# Mutating a minibinder against a bacterial cyclophilin-like protein

The target is a bacterial cyclophilin-like domain-containing protein.

Target sequence: MKTINGSRLTLLLFFLIGIMACKMDDNGAPSAAVPENSGNTEPDTASTKPLGNKLRIRVGATTFTATLLDNPTVTAFKTRLPMTVSMSELNGNEKLYNFPAGLPTNSANPRTINAGDLMLYGSTTLVLFYKSFPTSYSYTKLGQVDNPAGLEAALGSGSVTVSYDLQ

Starting binder: QDLKDFFLSLIESAESPEQAYQYYYMYYKFVEGPGRKAMLEKFEARRKNGPEIDEEYKKMSPEERLAMYMFDRMMEQYMDEQQQ

The predicted pose of the binder on its target:
């Protein structure tokens, strides 16, 4: 851990100016209304090939299986698979990845996070929890690792490459 | 533990210039800046209702949204530890 020196502080101030400029954008808006309307029936999930409520999570040589919920967010999440991403560490209890484009959300406060929970914060932040703790935050739940034993050890203490794929 | 020292240690732990910027921006707004009360109210609103209720969040880049989440979670952990 190092104190930020003068040139890093100068860089930080430059980014502050950039943030303020982005913030100054009004919402005037040129919203090309995008009527999106494919008014079609859902594809049949009763067919089994993408039976796809099981997610393979691979970390190094270790593989975990998670069970996904059935909601619009999970449906959109599945369209991003397979994916291999670098996940950042936070607080010794969660790994984070930020999607470049958002997913649908339906946030709720779960009251308690359990190790192995896979959540979306806001519309873009995928969170894989590896510790259990109470929370006051709201997430859209995607699913959870079936057996989180060994998950913390496999994920380690820093950034980690994680592969996600439907089973 | 002094809240100032907590934020300074967060800034030192930043993994990128973008993360350091977000921590410094939040430190300034939350601890030292004239918008402290409004910032605390938005922090609580995001925590309770999710970030999409915040119109500023909707304007943020994905990188800014990640930094805000990381800050909010670290702040919650700090506040919980002070309750000890």
């Amino acid at each position: 851990m190092k104190t930020i020196n003068g040139s890093r502080l100068t860089l930080l101030l430059f980014f502050l100016i950039g943030i303020m400029a982005c913030k100054m954008d009004d919402n005037g808006a040129p919203s090309a209304a995008v009527p999106e309307n494919s008014g079609n029936t859902e594809p049949d999930t009763a067919s089994t090939k993408p039976l796809g409520n099981k997610l393979r999570i691979r970390v190094g040589a270790t593989t975990f299986t998670a069970t996904l919920l059935d909601n619009p967010t999970v449906t959109a999440f599945k369209t991003r698979l397979p994916m291999t991403v670098s996940m950042s560490e936070l607080n010794g209890n969660e790994k984070l990845y930020n999607f470049p484009a958002g997913l649908p959300t339906n946030s709720a406060n779960p009251r308690t996070i359990n190790a192995g929970d896979l959540m979306l914060y806001g519309s873009t932040t995928l969170v894989l929890f590896y510790k259990s703790f109470p929370t006051s935050y709201s997430y859209t739940k995607l699913g959870q690792v079936d057996n989180p034993a060994g998950l913390e050890a496999a994920l380690g203490s820093g950034s980690v490459t994680v592969s996600y794929d439907l089973q | 533990q002094d809240l100032k020292d907590f934020f300074l240690s967060l800034i030192e732990s930043a993994e990128s210039p973008e993360q350091a910027y977000q921590y410094y921006y939040m430190y300034y707004k939350f601890v030292e800046g004239p918008g402290r009360k409004a910032m605390l109210e938005k922090f609580e609103a995001r925590r309770k209702n999710g970030p999409e209720i915040d119109e500023e969040y909707k304007k943020m880049s994905p990188e800014e949204r990640l930094a805000m989440y990381m800050f909010d979670r670290m702040m919650e952990q700090y506040m919980d530890e002070q309750q000890q």

Nothing here is measured; every structure and every outcome is a computed prediction.

## Helix 3, its adjoining loop and helix 5

Design 1 makes the binder mutations K48→N and E52→V. In helix 3, K48 forms a backbone hydrogen bond to target S138, while loop residue E52 grazes target T105, G122 and S123. In what direction, if any, does predicted binding move?

Result: Downward. No reliable complex emerges, so the new contacts are unknown. Losing two charges around the loop may matter. The starting binder remains the parent, the best design so far.

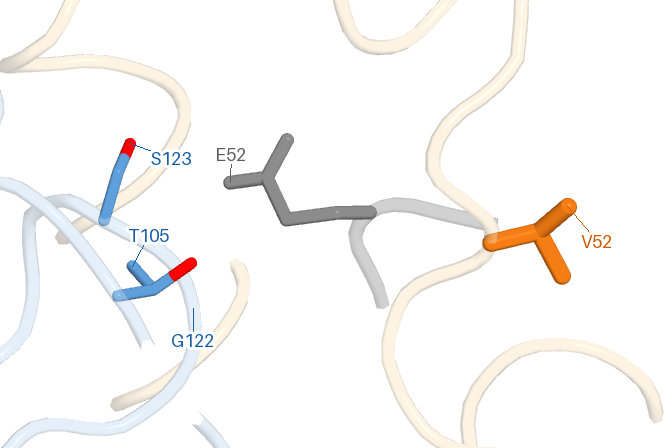
E52→V overlaid on the parent's pose near target T105, G122 and S123, with the old side chain gray, the new one orange and target residues blue. Here and below, any dashes link polar atoms that lie close in one sampled model; the text follows the consensus of the predictions, so the two can differ.

Design 2 pairs E52→T in that loop with R73→T in helix 5. R73 lies against target L90, F133 and Y137 and forms a salt bridge with target E94. What does the pair do to binding?

Result: It weakens predicted binding, and the binder's placement is uncertain. Threonine has neither arginine's reach nor its charge, a plausible cause, though the loop mutation may contribute.

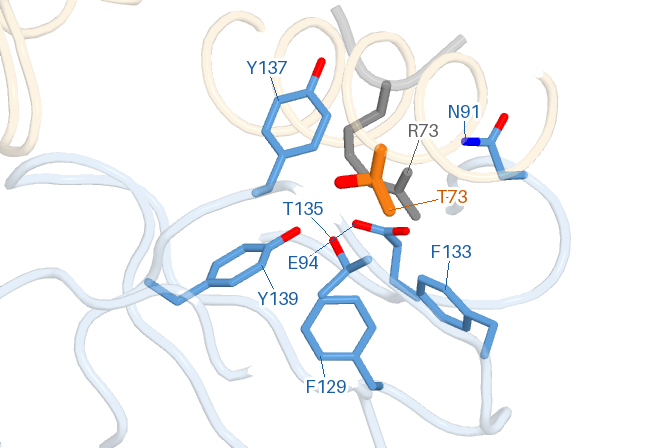
R73→T overlaid on the parent's pose near target E94, F133 and Y137.

Design 3 carries E32→V, K42→A and Q77→K. E32 and K42, in helices 2 and 3, have no lasting target contact; Q77 in helix 5 rests on target N91. How would you rate this set?

Result: Beneficial, by prediction, and it becomes the parent. The pose shifts, V32 and A42 stay off the target, and K77 only brushes target N91. These contacts do not explain the gain.

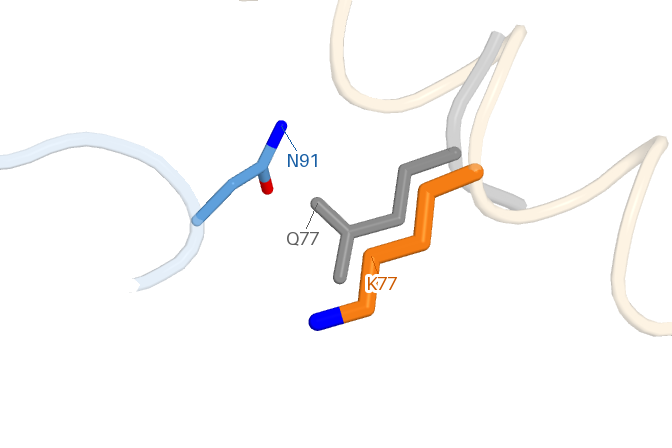
Q77→K beside target N91.

Design 4 brings E15→D in a loop, with F43→Q and R47→K in helix 3. E15 skims target S157 and G158, and F43 skims target Y137. R47 leans on target S136 and Y137, hydrogen-bonding to the serine. Would this binder hold on more firmly?

Result: Yes, more firmly in the model, and all three mutations carry forward. D15 and Q43 lose touch with the target, and K47 keeps both neighbors without the hydrogen bond. The pose shifts and K77 settles against target N91, so the benefit may lie in overall seating.

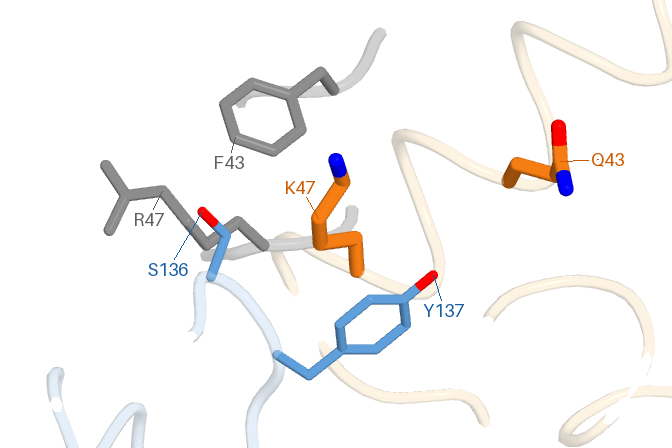
R47→K and F43→Q beside target S136 and Y137.

## The target's strands and their edges

Design 5 combines K48→A, P51→I and Y69→L. K48 now grazes target S138, and loop residue P51 sits on target Y121 and G122. From helix 5, Y69 contacts target L90, L96, Y121 and V127 and hydrogen-bonds to target E94 and Y139. Does this set raise binding?

Result: It doesn't; it lowers predicted binding sharply, leaving no trustworthy pose. Leucine lacks tyrosine's ring and hydroxyl, which probably suit this mixed greasy and polar site, but its effect is not isolated.

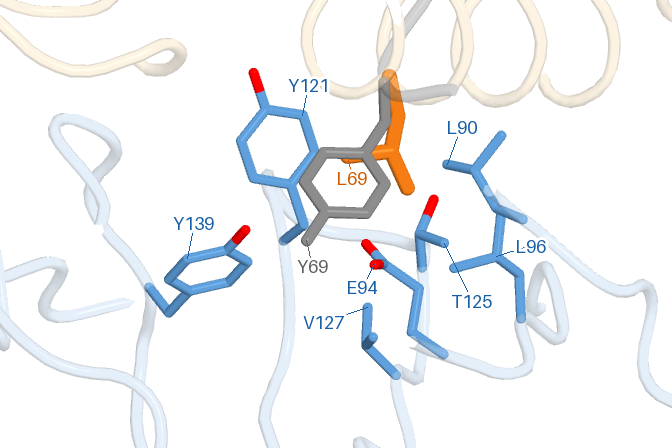
Y69→L among target L90, E94, L96, Y121, V127 and Y139.

For design 6, say we introduce Y24→I, P62→Y and R65→L. Y24 in helix 2 has no stable contact in this parent. In helix 5, P62 meets target P100 and makes a backbone hydrogen bond to target N98, while R65 hydrogen-bonds to target S123. Gain, loss, or no real change?

Result: A large predicted loss, with the complex unresolved. Leucine cannot supply arginine's hydrogen bond, and replacing proline may disturb the start of the helix.

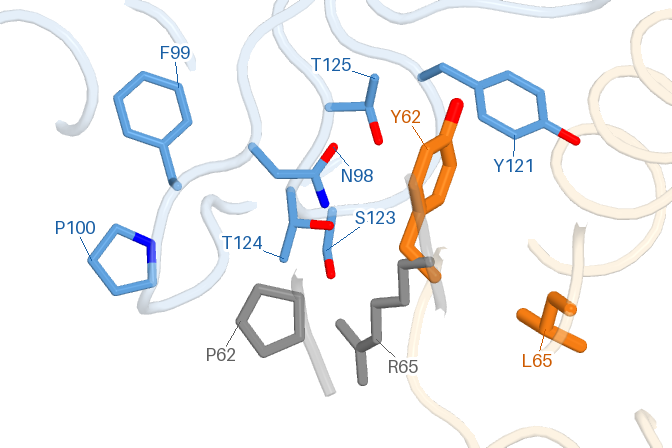
P62→Y and R65→L overlaid on the parent's pose near target N98, P100 and S123.

## The binder's outer helices and central loop

Design 7 makes S13→N in helix 1 and P17→E in helix 2, where neither original residue holds a target contact. Which way, if any, does binding move?

Result: Downward in the prediction, so design 4 remains the parent. The binder adopts a different pose, with E17 hydrogen-bonding to target N5 and N13 grazing target K2. These contacts near the target's N-terminus apparently do not pay for the rearrangement.

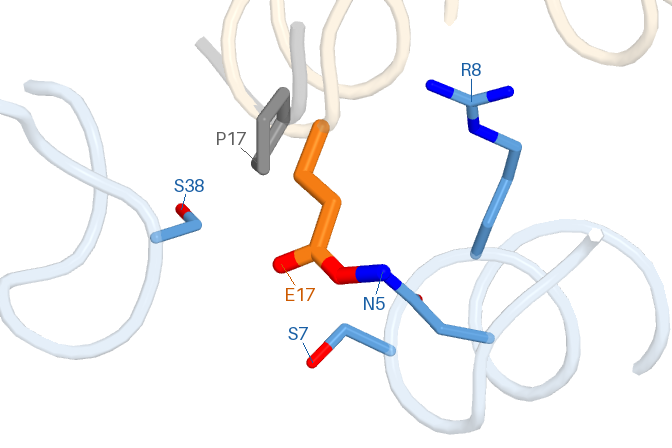
P17→E near target N5, S7 and R8, with the parent overlaid on the new pose.

Design 8 combines S13→N with G50→P, at a loop glycine that also lacks a regular target partner. What does this do to binding?

Result: It strengthens predicted binding, giving a new parent. N13 stays free, and P50 lightly meets target S107 and S138. As the pose shifts, binder E52 gains hydrogen bonds to target T105 and the N106 backbone, while binder D72 loses its backbone bond to target Y137. Proline may stiffen the loop and position E52, though it is not tested alone.

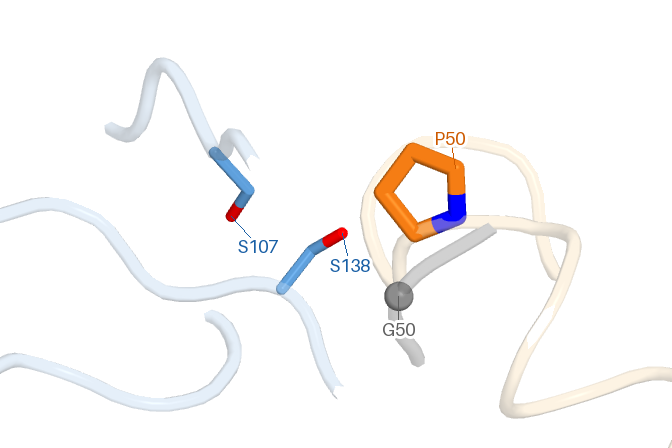
G50→P beside target S107 and S138.

## Helix 5 and its neighbors

Design 9 carries L8→W, R46→W and P62→I. L8 in helix 1 has no settled contact, R46 in helix 3 skims target Y137, and P62 has its backbone bond to target N98. How do you rate these mutations?

Result: Very harmful, by prediction, with no dependable pose. A second loss involving P62 suggests that proline suits this helix start, although two bulky tryptophans could also be responsible.

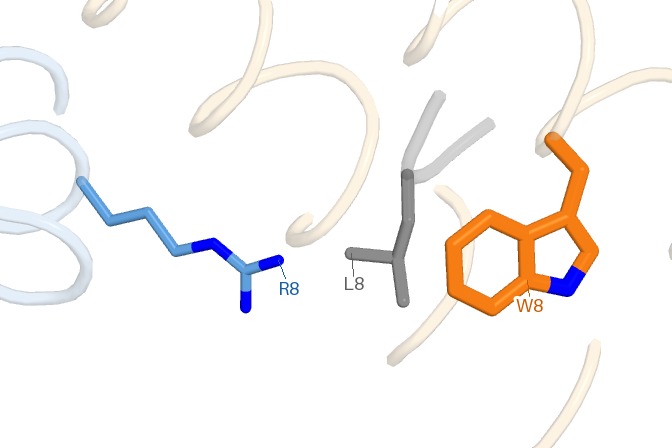
L8→W overlaid on the parent's pose near target R8.

Design 10 makes P51→F and Y69→W. P51 rests on target Y121 and G122, and Y69 lies on the target's strands, bonded to its E94 and Y139. Would larger rings grip more firmly?

Result: No, far less firmly in the model, which cannot place the binder with confidence. Tryptophan is bulkier than tyrosine and lacks its hydroxyl, while phenylalanine may reshape the loop. Either could spoil the fit.

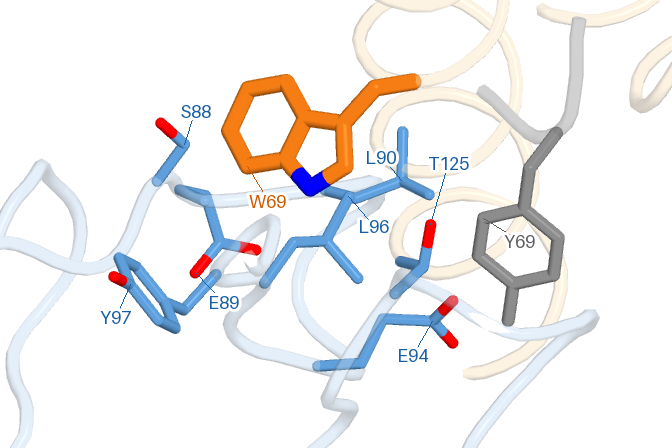
Y69→W overlaid on the parent's pose among target L90, E94 and L96.

Design 11 combines L8→K, at a position without a target partner, with E52→S and M74→A. E52 hydrogen-bonds along target T105, N106 and S107, and M74 in helix 5 covers target L90. Can you say whether binding rises?

Result: It doesn't; predicted binding falls steeply, and no clear pose remains. Serine probably cannot span glutamate's bonding network, and alanine offers the target's leucine less hydrophobic surface.

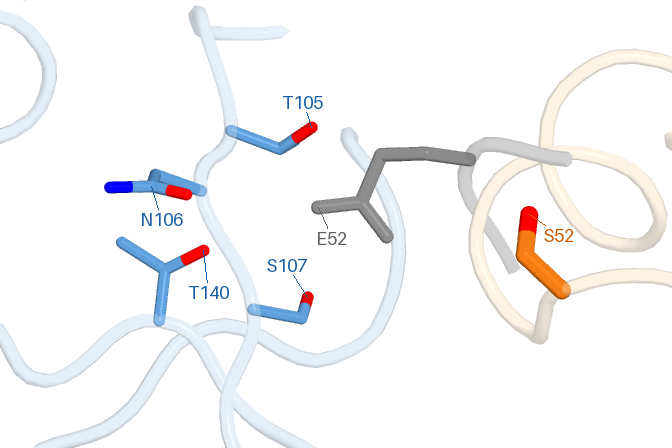
E52→S overlaid on the parent's pose near target T105, N106 and S107.

For design 12, say we put R73→Q and E76→K into helix 5. R73 has its salt bridge to target E94, its packing against target L90, F133 and Y137, and a backbone bond to target N91. E76 just reaches target S136 and Y137. Gain, loss, or no real change?

Result: A heavy computed loss, without a reliable complex. Neutral glutamine cannot form the salt bridge, which fits the earlier threonine result, but the charge reversal at 76 may add to the damage.

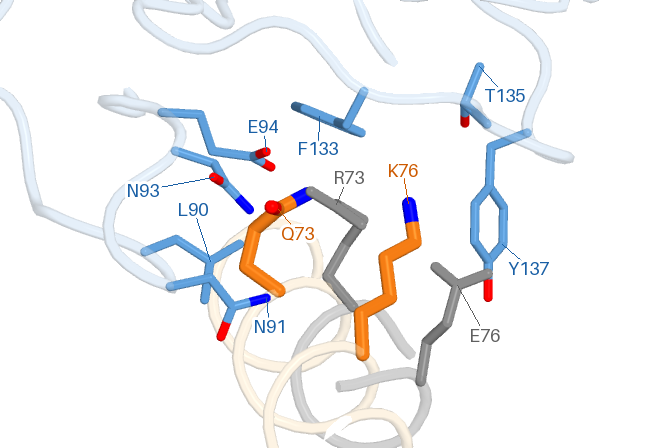
R73→Q and E76→K overlaid on the parent's pose near target E94, F133 and Y137.

Design 13 pairs K47→T with Y69→W. K47 lies against target S136 and Y137, and Y69 occupies its site between target L90, E94 and Y139. In what direction does binding go, if any?

Result: Far downward by prediction, with the placement uncertain; design 8 is still the parent. Every replacement of Y69 accompanies a large loss, suggesting a need for tyrosine's shape and hydroxyl, although each comes with other mutations.

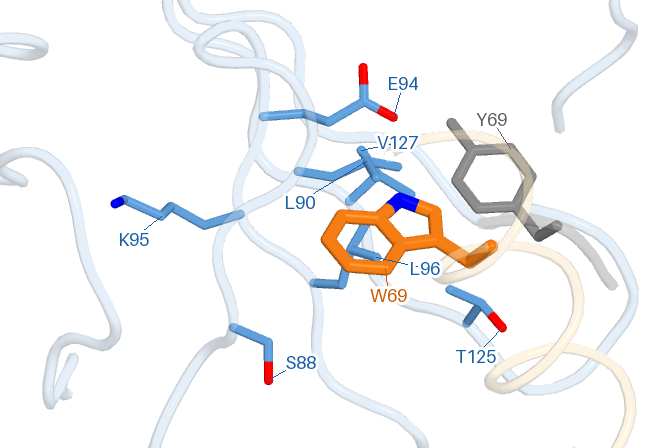
Y69→W overlaid on the parent's pose near target L90, E94, L96 and V127.

## The rim of the interface

Design 14 makes L8→M, P50→S and E76→N. L8 has no regular contact, P50 grazes target S107 and S138, and E76 grazes target S136 and Y137. What do these mutations do to binding?

Result: They greatly weaken predicted binding. N76 settles on target Y137, and binder D72 regains its backbone bond there. In the shifted pose, however, binder E52 loses its hydrogen bonds to target N106 and S107, supporting the idea that P50 organizes the loop.

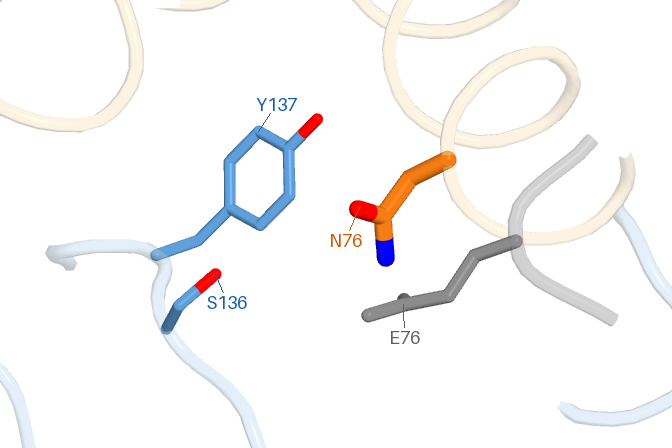
E76→N beside target S136 and Y137.

Design 15 joins K59→S, at a helix 4 position with no persistent contact, to E76→D, shortening the side chain that skims target S136 and Y137. What rating would you give the pair?

Result: Beneficial in the model, and both are kept. S59 stays free, D76 lies against target Y137 and hydrogen-bonds to it, and binder D72 recovers its backbone bond there. Binder E52 gives up some contact with target N106 and S107, and binder Y21 leaves target L16. The shorter acid seems to fit the target's tyrosine well enough to compensate.

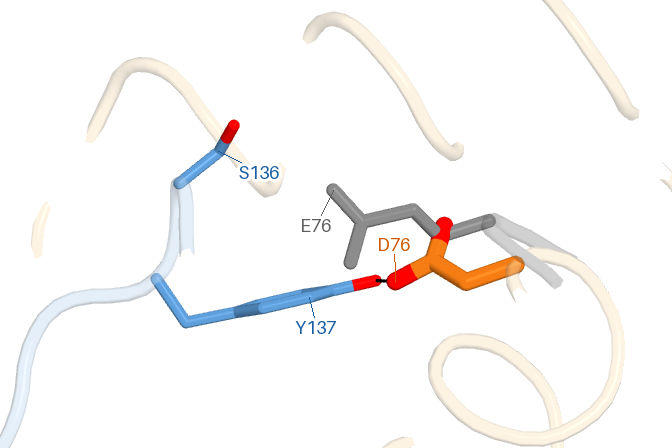
E76→D beside target S136 and Y137.

Design 16 carries Y25→L, Y28→M and K77→Q. Neither helix 2 tyrosine has a steady partner, while K77 rests on target N91. Would this binder hold more firmly?

Result: No, it is predicted to hold less firmly. The pose shifts, but Q77 still meets target N91, and L25 and M28 remain unengaged, so the contacts offer no explanation. A preference for lysine at 77 would agree with design 3, though neither design isolates it.

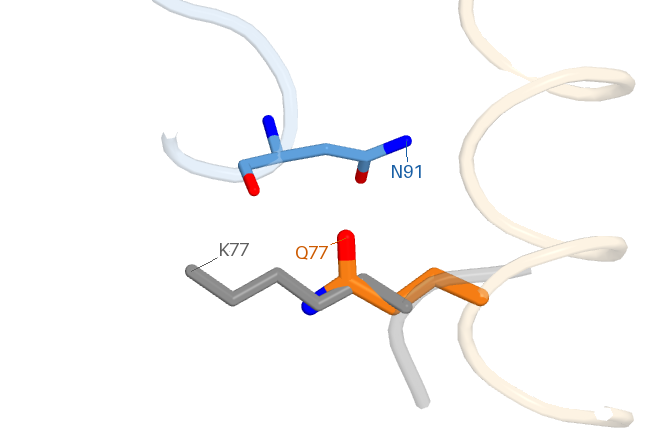
K77→Q beside target N91.

Design 17 makes P17→E and G33→K in helix 2, and R36→E in helix 3. None of the original residues keeps contact with the target. Does this raise binding?

Result: It doesn't; predicted binding is about flat, and the parent stands. The pose shifts, E17 brushes target F15, and binder E52 regains packing against target S107. K33 and E36 stay off the target, which may be why their charges are tolerated.

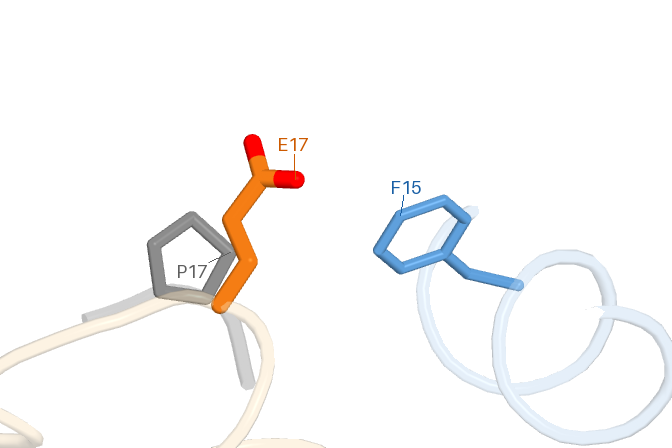
P17→E near target F15, with the parent overlaid on the new pose.

## The whole interface

The best overall is design 15, which has a confidently modelled interface and is predicted to be far better than the start. It carries S13→N, E15→D, E32→V, K42→A, F43→Q, R47→K, G50→P, K59→S, E76→D and Q77→K.

Final binder: QDLKDFFLSLIENADSPEQAYQYYYMYYKFVVGPGRKAMLEAQEARKKNPPEIDEEYKSMSPEERLAMYMFDRMMDKYMDEQQQ

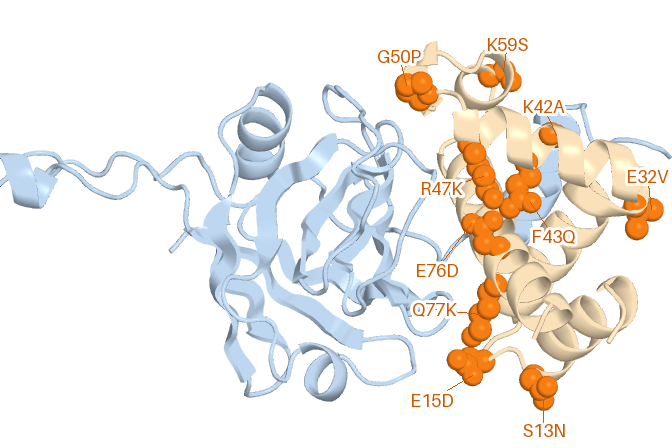
The final complex, with the target pale blue, the binder pale orange and side chains that differ from the start as orange spheres.

What does this target want? The predictions favor a helix laid across its strands. Tyrosine at binder position 69 combines hydrophobic packing with hydrogen bonds to target E94 and Y139, and arginine at 73 pairs with that same E94. Binder L66, M70 and M74 cover the patch formed by target L90 and L96, while binder P62 and R65 bond to target N98 and S123, respectively.

Around this core, the predictions favor prolines at binder positions 50 and 51, followed by a glutamate that reaches target T105 and S107. They also favor aspartate at 76 and lysine at 47 against target Y137, and lysine at 77 beside target N91.

Because mutations come in groups, each preference is an inference. With that caution, the predictions argue against replacing binder Y69 with either leucine or tryptophan, trading R73 or E52 for shorter neutral residues, or giving up the prolines at 50, 51 and 62.